# Minibinder variants against an Activator of Hsp90 ATPase homologue protein

The target is the Activator of Hsp90 ATPase homologue 1/2-like C-terminal domain-containing protein from Pseudomonadota.

Target sequence: MTSMTLVRQIAARPALVFDAMTTPEGIASWWGPDEGPVLLAETDVRVGGSFRVRFRMLDGTEHESEGRYLEVIRPERIVMSWRWTENGETDEGDEESRIEIGLRPIDSGTELTFTHARLQSEASRASHQDGWRGSLDKLVRHFAQG

Starting binder: MTEEEKRLVRDVREFIAYLHEQGNDDLASAIAEELKRIATDESLPPEERLYNAIKKLFRREPWAYMFFLKFLPLKQ

Backbone model:
């Protein structure tokens, strides 16, 4: 098992960042590694609640992930299980991983710490790190526009 | 193996080299090592083992597949 962590400073108060990361409308503004659209976002933001997000990349391919909220402390902490869905089924190897999000107030807004843990291989870790880097860069830009 | 399948193997090798050239040694090495780990069916020729490993990797790791697809137009 391996993990990746990214840290970003976001020009918004923690509650706004929390809502961007947990509401369907907010998720639609940043989720995905490129500028392709979020097609579906469903969230039930409570311990035991589920989420599901589907997006399409600029090349036309679609990807979907799902999970359950394990910890929810508004506005400072979200923990959820996570896995890809709707990928090919022939050689399944998808194990649930865990996303941990911390939001700490700072003078300029929020310090976001994004950890994706329980990844099965270094290929998974490295690819998720690059994918989340693209997504979080969109989140930063979303709040910087303003 | 069809010519299309052979091309995929070649394109993935070029993708790994491209990642190194861009300074993304982390992803490049992680993909190469995972392909080596998956490509273990000794009943198959080496290149066919690698083709099967690539298909498995891209199915399990959509980020990696997406980055590969973004690379393809750039190798021109």
């Amino acid at each position: 098992m391996t993990s990746m962590t990214l840290v970003r400073q976001i020009a918004a108060r923690p509650a706004l960042v929390f809502d961007a990361m947990t509401t369907p409308e907010g998720i639609a503004s940043w989720w995905g590694p490129d500028e392709g659209p979020v097609l579906l976002a469903e969230t039930d933001v409570r311990v035991g609640g589920s989420f599901r997000v589907r997006f399409r990349m600029l090349d036309g391919t679609e990807h979907e992930s799902e999970g359950r909220y394990l910890e929810v402390i508004r506005p400072e902490r979200i923990v959820m299980s996570w896995r890809w869905t709707e990928n090919g089924e022939t050689d399944e190897g998808d194990e649930e991983s865990r996303i941990e999000i911390g939001l700490r107030p700072i003078d300029s807004g929020t310090e976001l710490t994004f950890t994706h843990a329980r990844l099965q291989s270094e290929a998974s870790r490295a690819s998720h790190q690059d994918g989340w880097r693209g997504s979080l860069d969109k989140l930063v830009r979303h709040f910087a526009q303003g | 193996m069809t010519e299309e399948e052979k091309r995929l193997v070649r394109d993935v090798r070029e993708f790994i080299a491209y990642l190194h050239e861009q300074g993304n040694d982390d992803l490049a090495s992680a993909i190469a090592e995972e392909l080596k780990r998956i490509a273990t069916d000794e009943s198959l020729p080496p290149e066919e083992r690698l083709y099967n490993a690539i298909k498995k990797l891209f199915r399990r790791e959509p980020w990696a597949y997406m980055f590969f697809l973004k690379f393809l137009p750039l190798k021109q």

All structures and binding changes here are computed from modelled interfaces, not measured.

## 1. What does p.Glu34Lys + p.Arg60Lys + p.Phe67Ile do?

The binder's Glu34 rests against target Ala123, Arg60 grazes target Trp84 and the loop around Asp91, and Phe67 lies on target Asp130 and Gly131. The variant comes out far behind the starting design in the prediction, with no reliable binding pose. Losing the flat ring over glycine may matter, but the mutations cannot be judged separately.

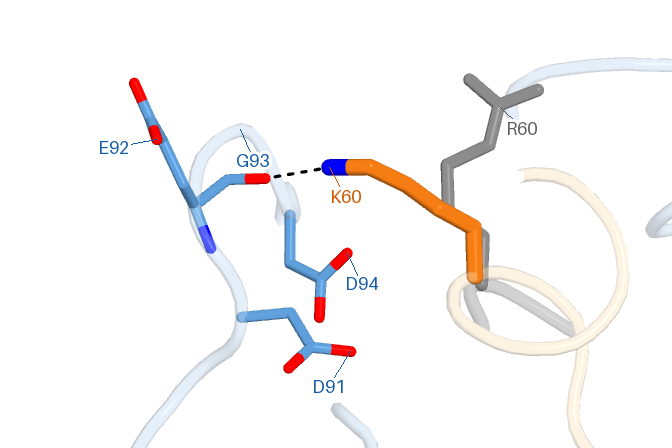
Binder p.Arg60Lys near target Asp91, Glu92 and Asp94, with the old side chain gray, the new one orange and target residues blue. Throughout, dashed lines are the polar contacts of just the one model drawn; the text counts only contacts that most of the models share.

## 2. How does p.Arg60Asn fare?

Arg60, in the binder's third helix, lightly touches target Trp84, Asp91, Gly93 and Asp94. The predicted effect is negative. Asparagine only brushes target Glu92, and contacts elsewhere are traded. A positive charge may suit this acidic loop even without close packing.

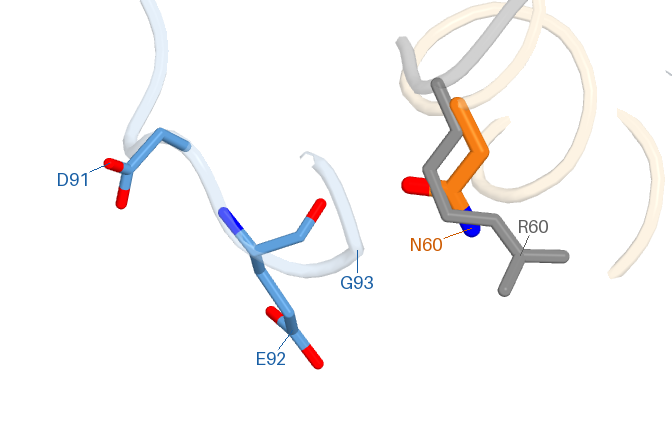
Binder p.Arg60Asn near target Asp91, Glu92 and Gly93.

## 3. What follows from p.Arg59Thr + p.Trp63Ser + p.Phe67Asn?

Binder Arg59 skims the target from Asn87 to Asp91. Trp63 nestles among target Pro33, Trp84, Ser127, His128 and Gly131, with Phe67 a helical turn away on Asp130 and Gly131. The variant is predicted to weaken binding and has no dependable pose. Small polar residues probably cannot cover the surface that the rings did.

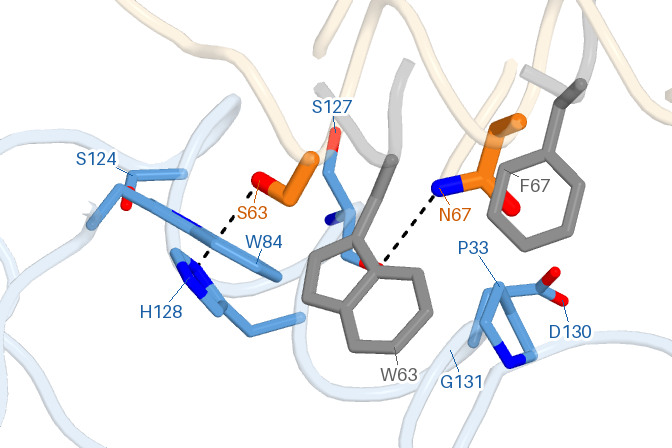
Binder p.Trp63Ser + p.Phe67Asn with target Pro33, Trp84, His128 and Gly131.

## 4. What is the effect of p.Leu27Met?

Leu27, in the binder's second helix, sits against Ala126 and Ser127 of a target helix. The variant falls behind in the prediction. Methionine keeps those partners and also reaches target Asp130, so the contacts do not explain the loss. Leucine's branched shape may simply fit better.

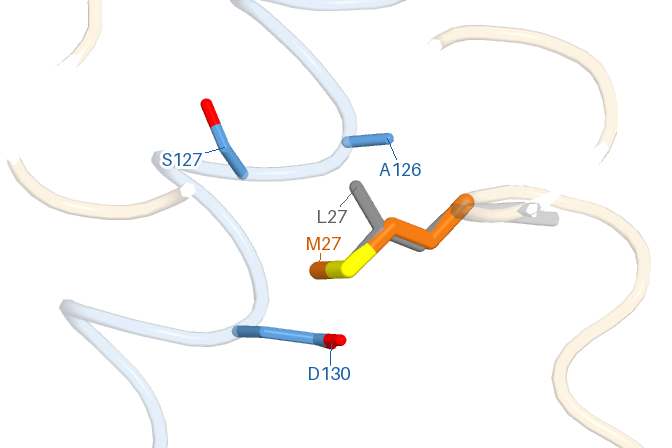
Binder p.Leu27Met beside target Ala126, Ser127 and Asp130.

## 5. What happens with p.Leu57Ser?

Leu57, in the binder's third helix, has only glancing contact with target Ala123. The predicted effect is strongly negative, and no trustworthy pose emerges. So faint a contact hardly explains this. Leucine may instead support the binder's own helix packing, which a small polar residue would disturb.

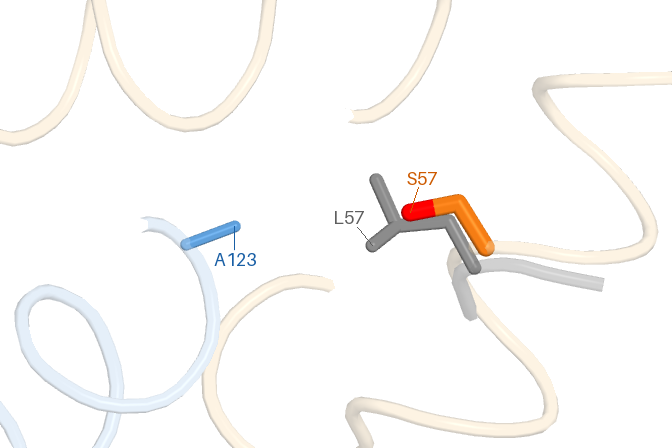
Binder p.Leu57Ser near target Ala123.

## 6. Where does p.Leu57Met + p.Glu61Ala + p.Lys70Ile land?

Binder Leu57 grazes target Ala123, the loop residue Glu61 hydrogen-bonds to target Ser124 and Ser127, and Lys70 brushes target Asp34. This combination lands behind the current lead, still the starting design, in the prediction.

Binder Met57 packs against target Ala123, Ala61 against Ala123 and Ser124, and Ile70 against the target's own Met57. Binder Glu34 also gains a hydrogen bond to target Ser121. These additions may not repay the loss of Glu61's hydrogen bonds.

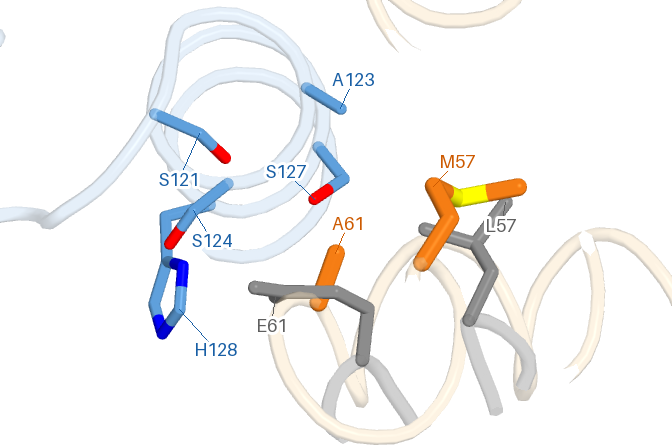
Binder p.Glu61Ala + p.Leu57Met beside target Ala123, Ser124 and Ser127.

## 7. What comes of p.Asn24Ser + p.Leu57Phe + p.Arg60Leu?

Asn24, in a binder loop, hydrogen-bonds to target Asp130, while Leu57 and Arg60 lightly touch target Ala123 and the acidic loop, respectively. Together the mutations are predicted to weaken binding.

Phe57 packs against target Ala123 and the binder's fourth helix gains some contacts, but Ser24 has no lasting partner and Leu60 only skims the loop. The salt bridge from binder Asp26 to target Arg125 disappears, as does Phe67's contact with target Gly131. Lost polar pairings plausibly contribute.

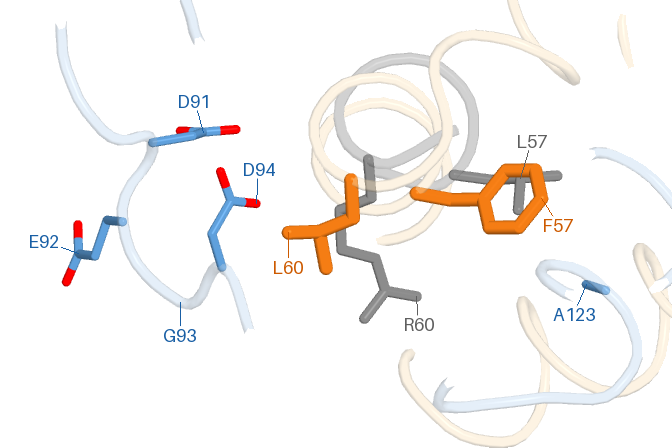
Binder p.Arg60Leu + p.Leu57Phe near target Asp91, Asp94 and Ala123.

## 8. What does p.Ala64Trp bring?

Ala64, in the binder's fourth helix, just reaches target Ser127. The variant comes out far behind in the prediction and cannot be placed reliably. The likely reason is crowding, since alanine's faint contact need not mean there is room for a large ring.

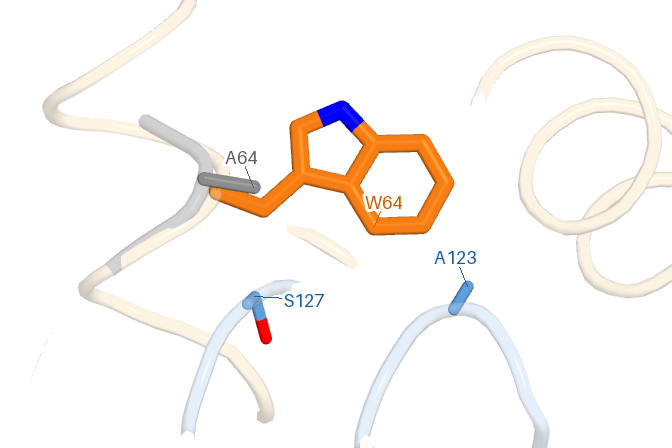
Binder p.Ala64Trp near target Ala123 and Ser127.

## 9. How does p.Arg59Lys compare?

Binder Arg59 brushes target Asn87, Gly88, Glu89 and Asp91. The predicted effect is essentially neutral, and the current lead stays. Lysine keeps the positive charge but makes no persistent target contact, suggesting that arginine's light touches add little.

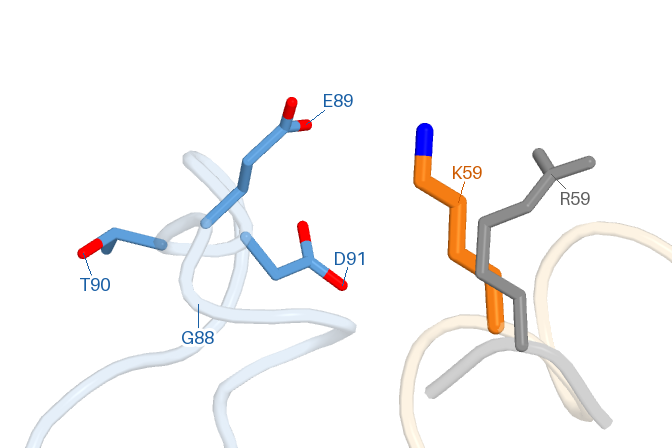
Binder p.Arg59Lys near target Glu89, Thr90 and Asp91.

## 10. What happens with p.Leu27Ala?

Binder Leu27 covers target Ala126 and Ser127. The mutation is predicted to weaken binding greatly, leaving no credible pose. Alanine is probably too short to fill the space between the helices. Together with the milder loss for methionine, this suggests that both hydrophobic bulk and shape matter.

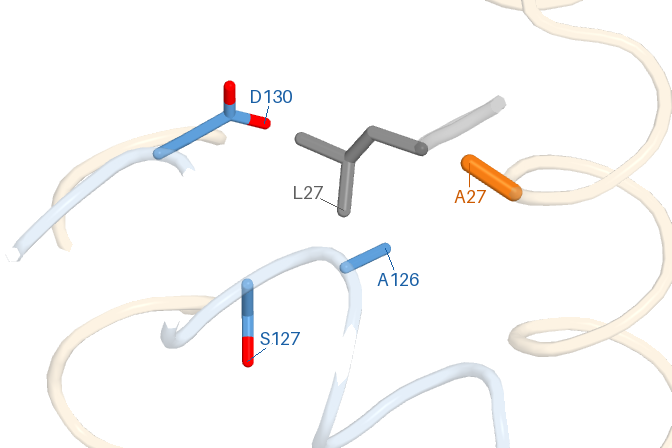
Binder p.Leu27Ala beside target Ala126, Ser127 and Asp130.

## 11. What is the effect of p.Met66Trp?

Met66, in the binder's fourth helix, lies against target Pro33 and Met57. The variant trails the current lead in the prediction. Tryptophan keeps those partners, adds target Phe55, His63 and Trp84, and hydrogen-bonds to that histidine. The richer contacts do not explain the result, though a rigid ring may fit less comfortably than flexible methionine.

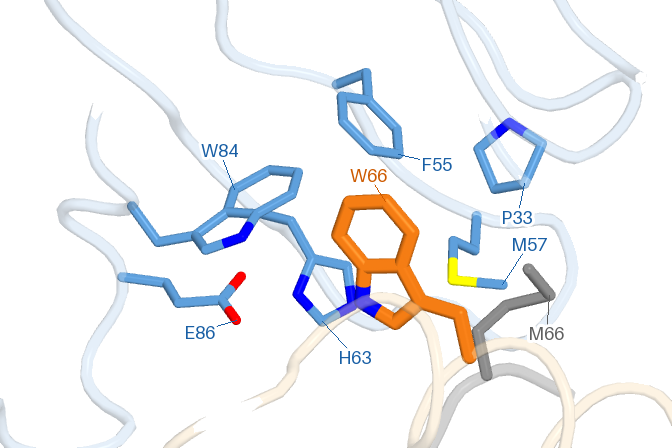
Binder p.Met66Trp among target Pro33, Phe55, Met57, His63 and Trp84.

## 12. How does p.Phe67Met fare?

Binder Phe67 lies over target Asp130 and Gly131. The predicted effect is sharply negative, with no convincing pose. Glycine leaves the helix backbone exposed, and a flat ring probably covers it better than a flexible chain. That fits the earlier variants containing isoleucine or asparagine here.

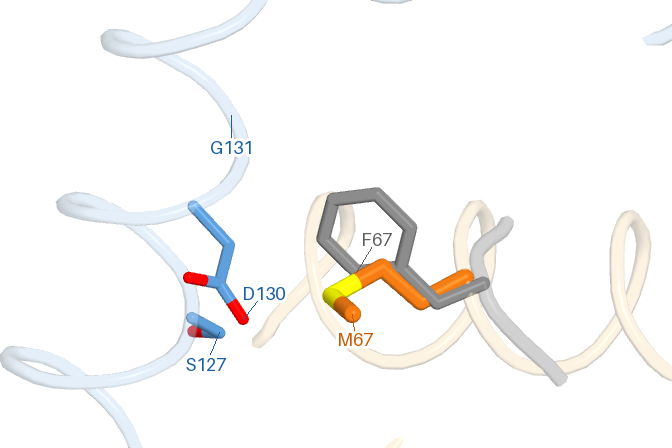
Binder p.Phe67Met beside target Ser127, Asp130 and Gly131.

## 13. What follows from p.Leu27Arg + p.Arg59Lys + p.Ala64Lys?

Binder Leu27 packs against target Ala126 and Ser127, Arg59 skims the loop around target Glu89, and Ala64 grazes target Ser127. The variant ends up far behind in the prediction, without a settled pose. Since p.Arg59Lys alone is neutral, suspicion falls on the long, charged side chains at 27 and 64, where space looks tight.

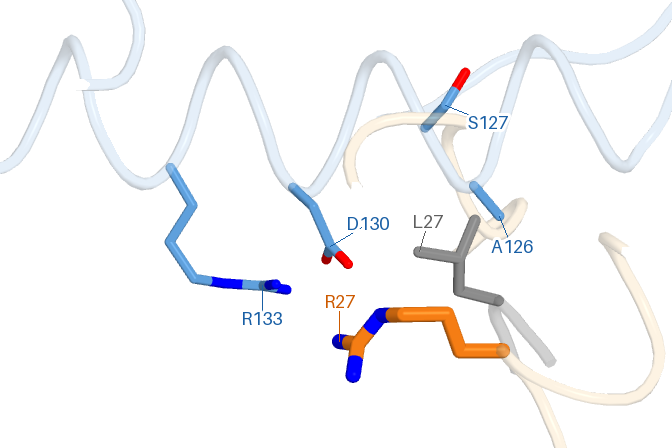
Binder p.Leu27Arg near target Ala126, Asp130 and Arg133, with the variant laid onto the earlier design's pose.

## 14. Where does p.His20Arg + p.Ser29Asn + p.Trp63Phe land?

Binder His20 and Ser29, in the first and second helices, have no lasting target contacts. Trp63 sits among target Pro33, Trp84, Ser127, His128 and Gly131. The variant comes out far ahead in the prediction and becomes the current lead, carrying all these mutations forward.

Phe63 keeps tryptophan's partners, Arg20 and Asn29 make no stable target contact, and binder Pro62 loses its contact with target His63. The smaller ring may seat more easily, but the other mutations could act through the binder's fold or charge, so none can take sole credit.

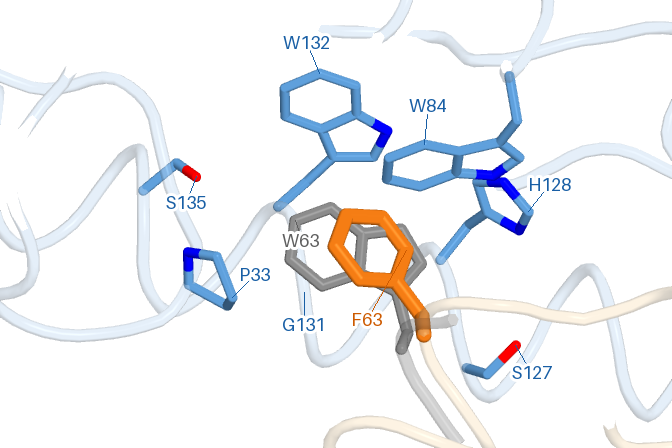
Binder p.Trp63Phe among target Pro33, Trp84, Ser127, His128 and Gly131.

## 15. What does p.Glu34Phe + p.Met66Leu + p.Phe67Lys do?

In the current lead, Glu34 touches target Ala123, Met66 packs against target Phe55, Met57, His63 and Trp84, and Phe67 covers target Asp130 and Gly131. The combination is predicted to weaken binding severely, and its placement is uncertain. Given p.Phe67Met, losing the ring is a likely contributor, even though lysine could in principle pair with target Asp130.

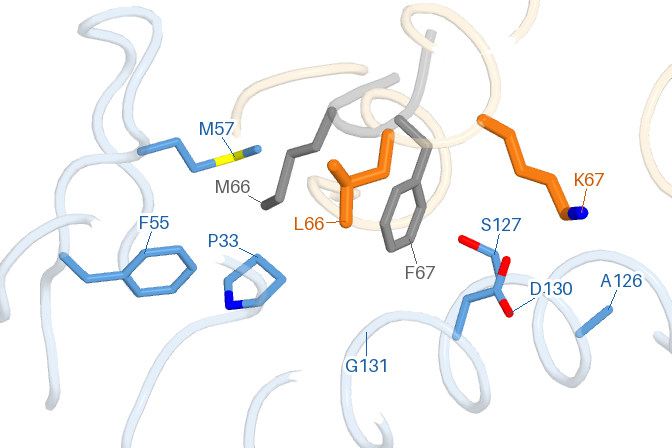
Binder p.Met66Leu + p.Phe67Lys near target Phe55, Met57, Asp130 and Gly131.

## 16. What comes of p.Glu34Arg + p.Glu61Ala + p.Leu69Ala?

Binder Glu34 rests on target Ala123, Glu61 hydrogen-bonds to target Ser124, and Leu69 lightly touches target Asp59 and Thr61. The predicted effect is heavily negative, and no reliable pose is found. Removing Glu61's hydrogen bond may hurt, as suspected in variant 6, but the charge reversal at 34 or the shortening at 69 could too.

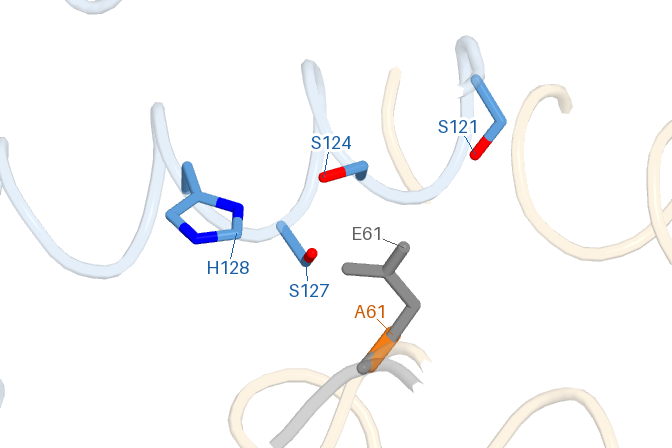
Binder p.Glu61Ala near target Ser124 and Ser127, with the variant laid onto the earlier design's pose.

## 17. What does p.Pro73Lys bring?

Pro73, late in the binder's fourth helix, has no consistent target contact. The mutation is predicted to strengthen binding and is kept. Lys73 packs against target Asp59, placing a positive side chain by an acidic loop residue, although no salt bridge is seen. Replacing proline may also steady the helix.

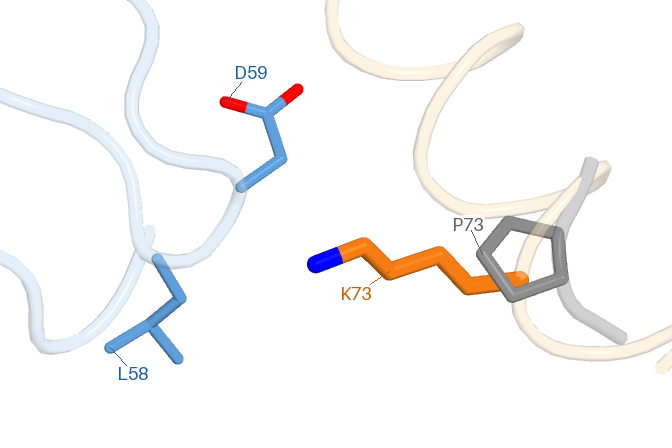
Binder p.Pro73Lys beside target Leu58 and Asp59.

## What does this target want from a binder?

The best design is variant 17, carrying p.His20Arg + p.Ser29Asn + p.Trp63Phe + p.Pro73Lys. It comes out far ahead of the start in the prediction, with a confidently modelled interface.

Final binder: MTEEEKRLVRDVREFIAYLREQGNDDLANAIAEELKRIATDESLPPEERLYNAIKKLFRREPFAYMFFLKFLKLKQ

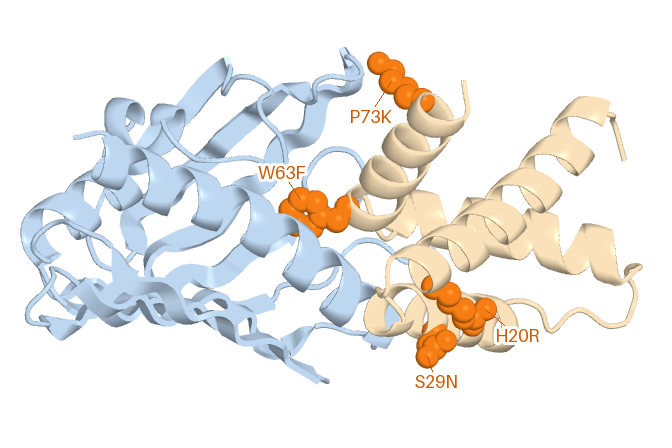
The whole final complex, with the target pale blue, the binder pale orange and side chains that differ from the start as orange spheres.

The predictions favor a well-fitted hydrophobic center. Binder Phe63 sits between target Pro33, Trp84 and the helix bearing His128, while Phe67 offers a flat ring to target Gly131. Branched Leu27 covers target Ala126 and Ser127, and flexible Met66 meets target Phe55, Met57, His63 and Trp84.

Around this center, the favored design keeps polar links from binder Asn24 to target Asp130, Asp26 to Arg125, and Glu61 to Ser124, though none is tested alone. Positive side chains appear to suit binder positions 60 and 73, near acidic target loops, and position 59 accepts arginine or lysine.

The predictions disfavor shrinking binder Leu27, making Leu57 small and polar, adding bulk at Ala64 and removing the Phe67 ring. They also caution against chasing contacts, since methionine at 27 and tryptophan at 66 each touch more of the target yet are predicted to weaken binding.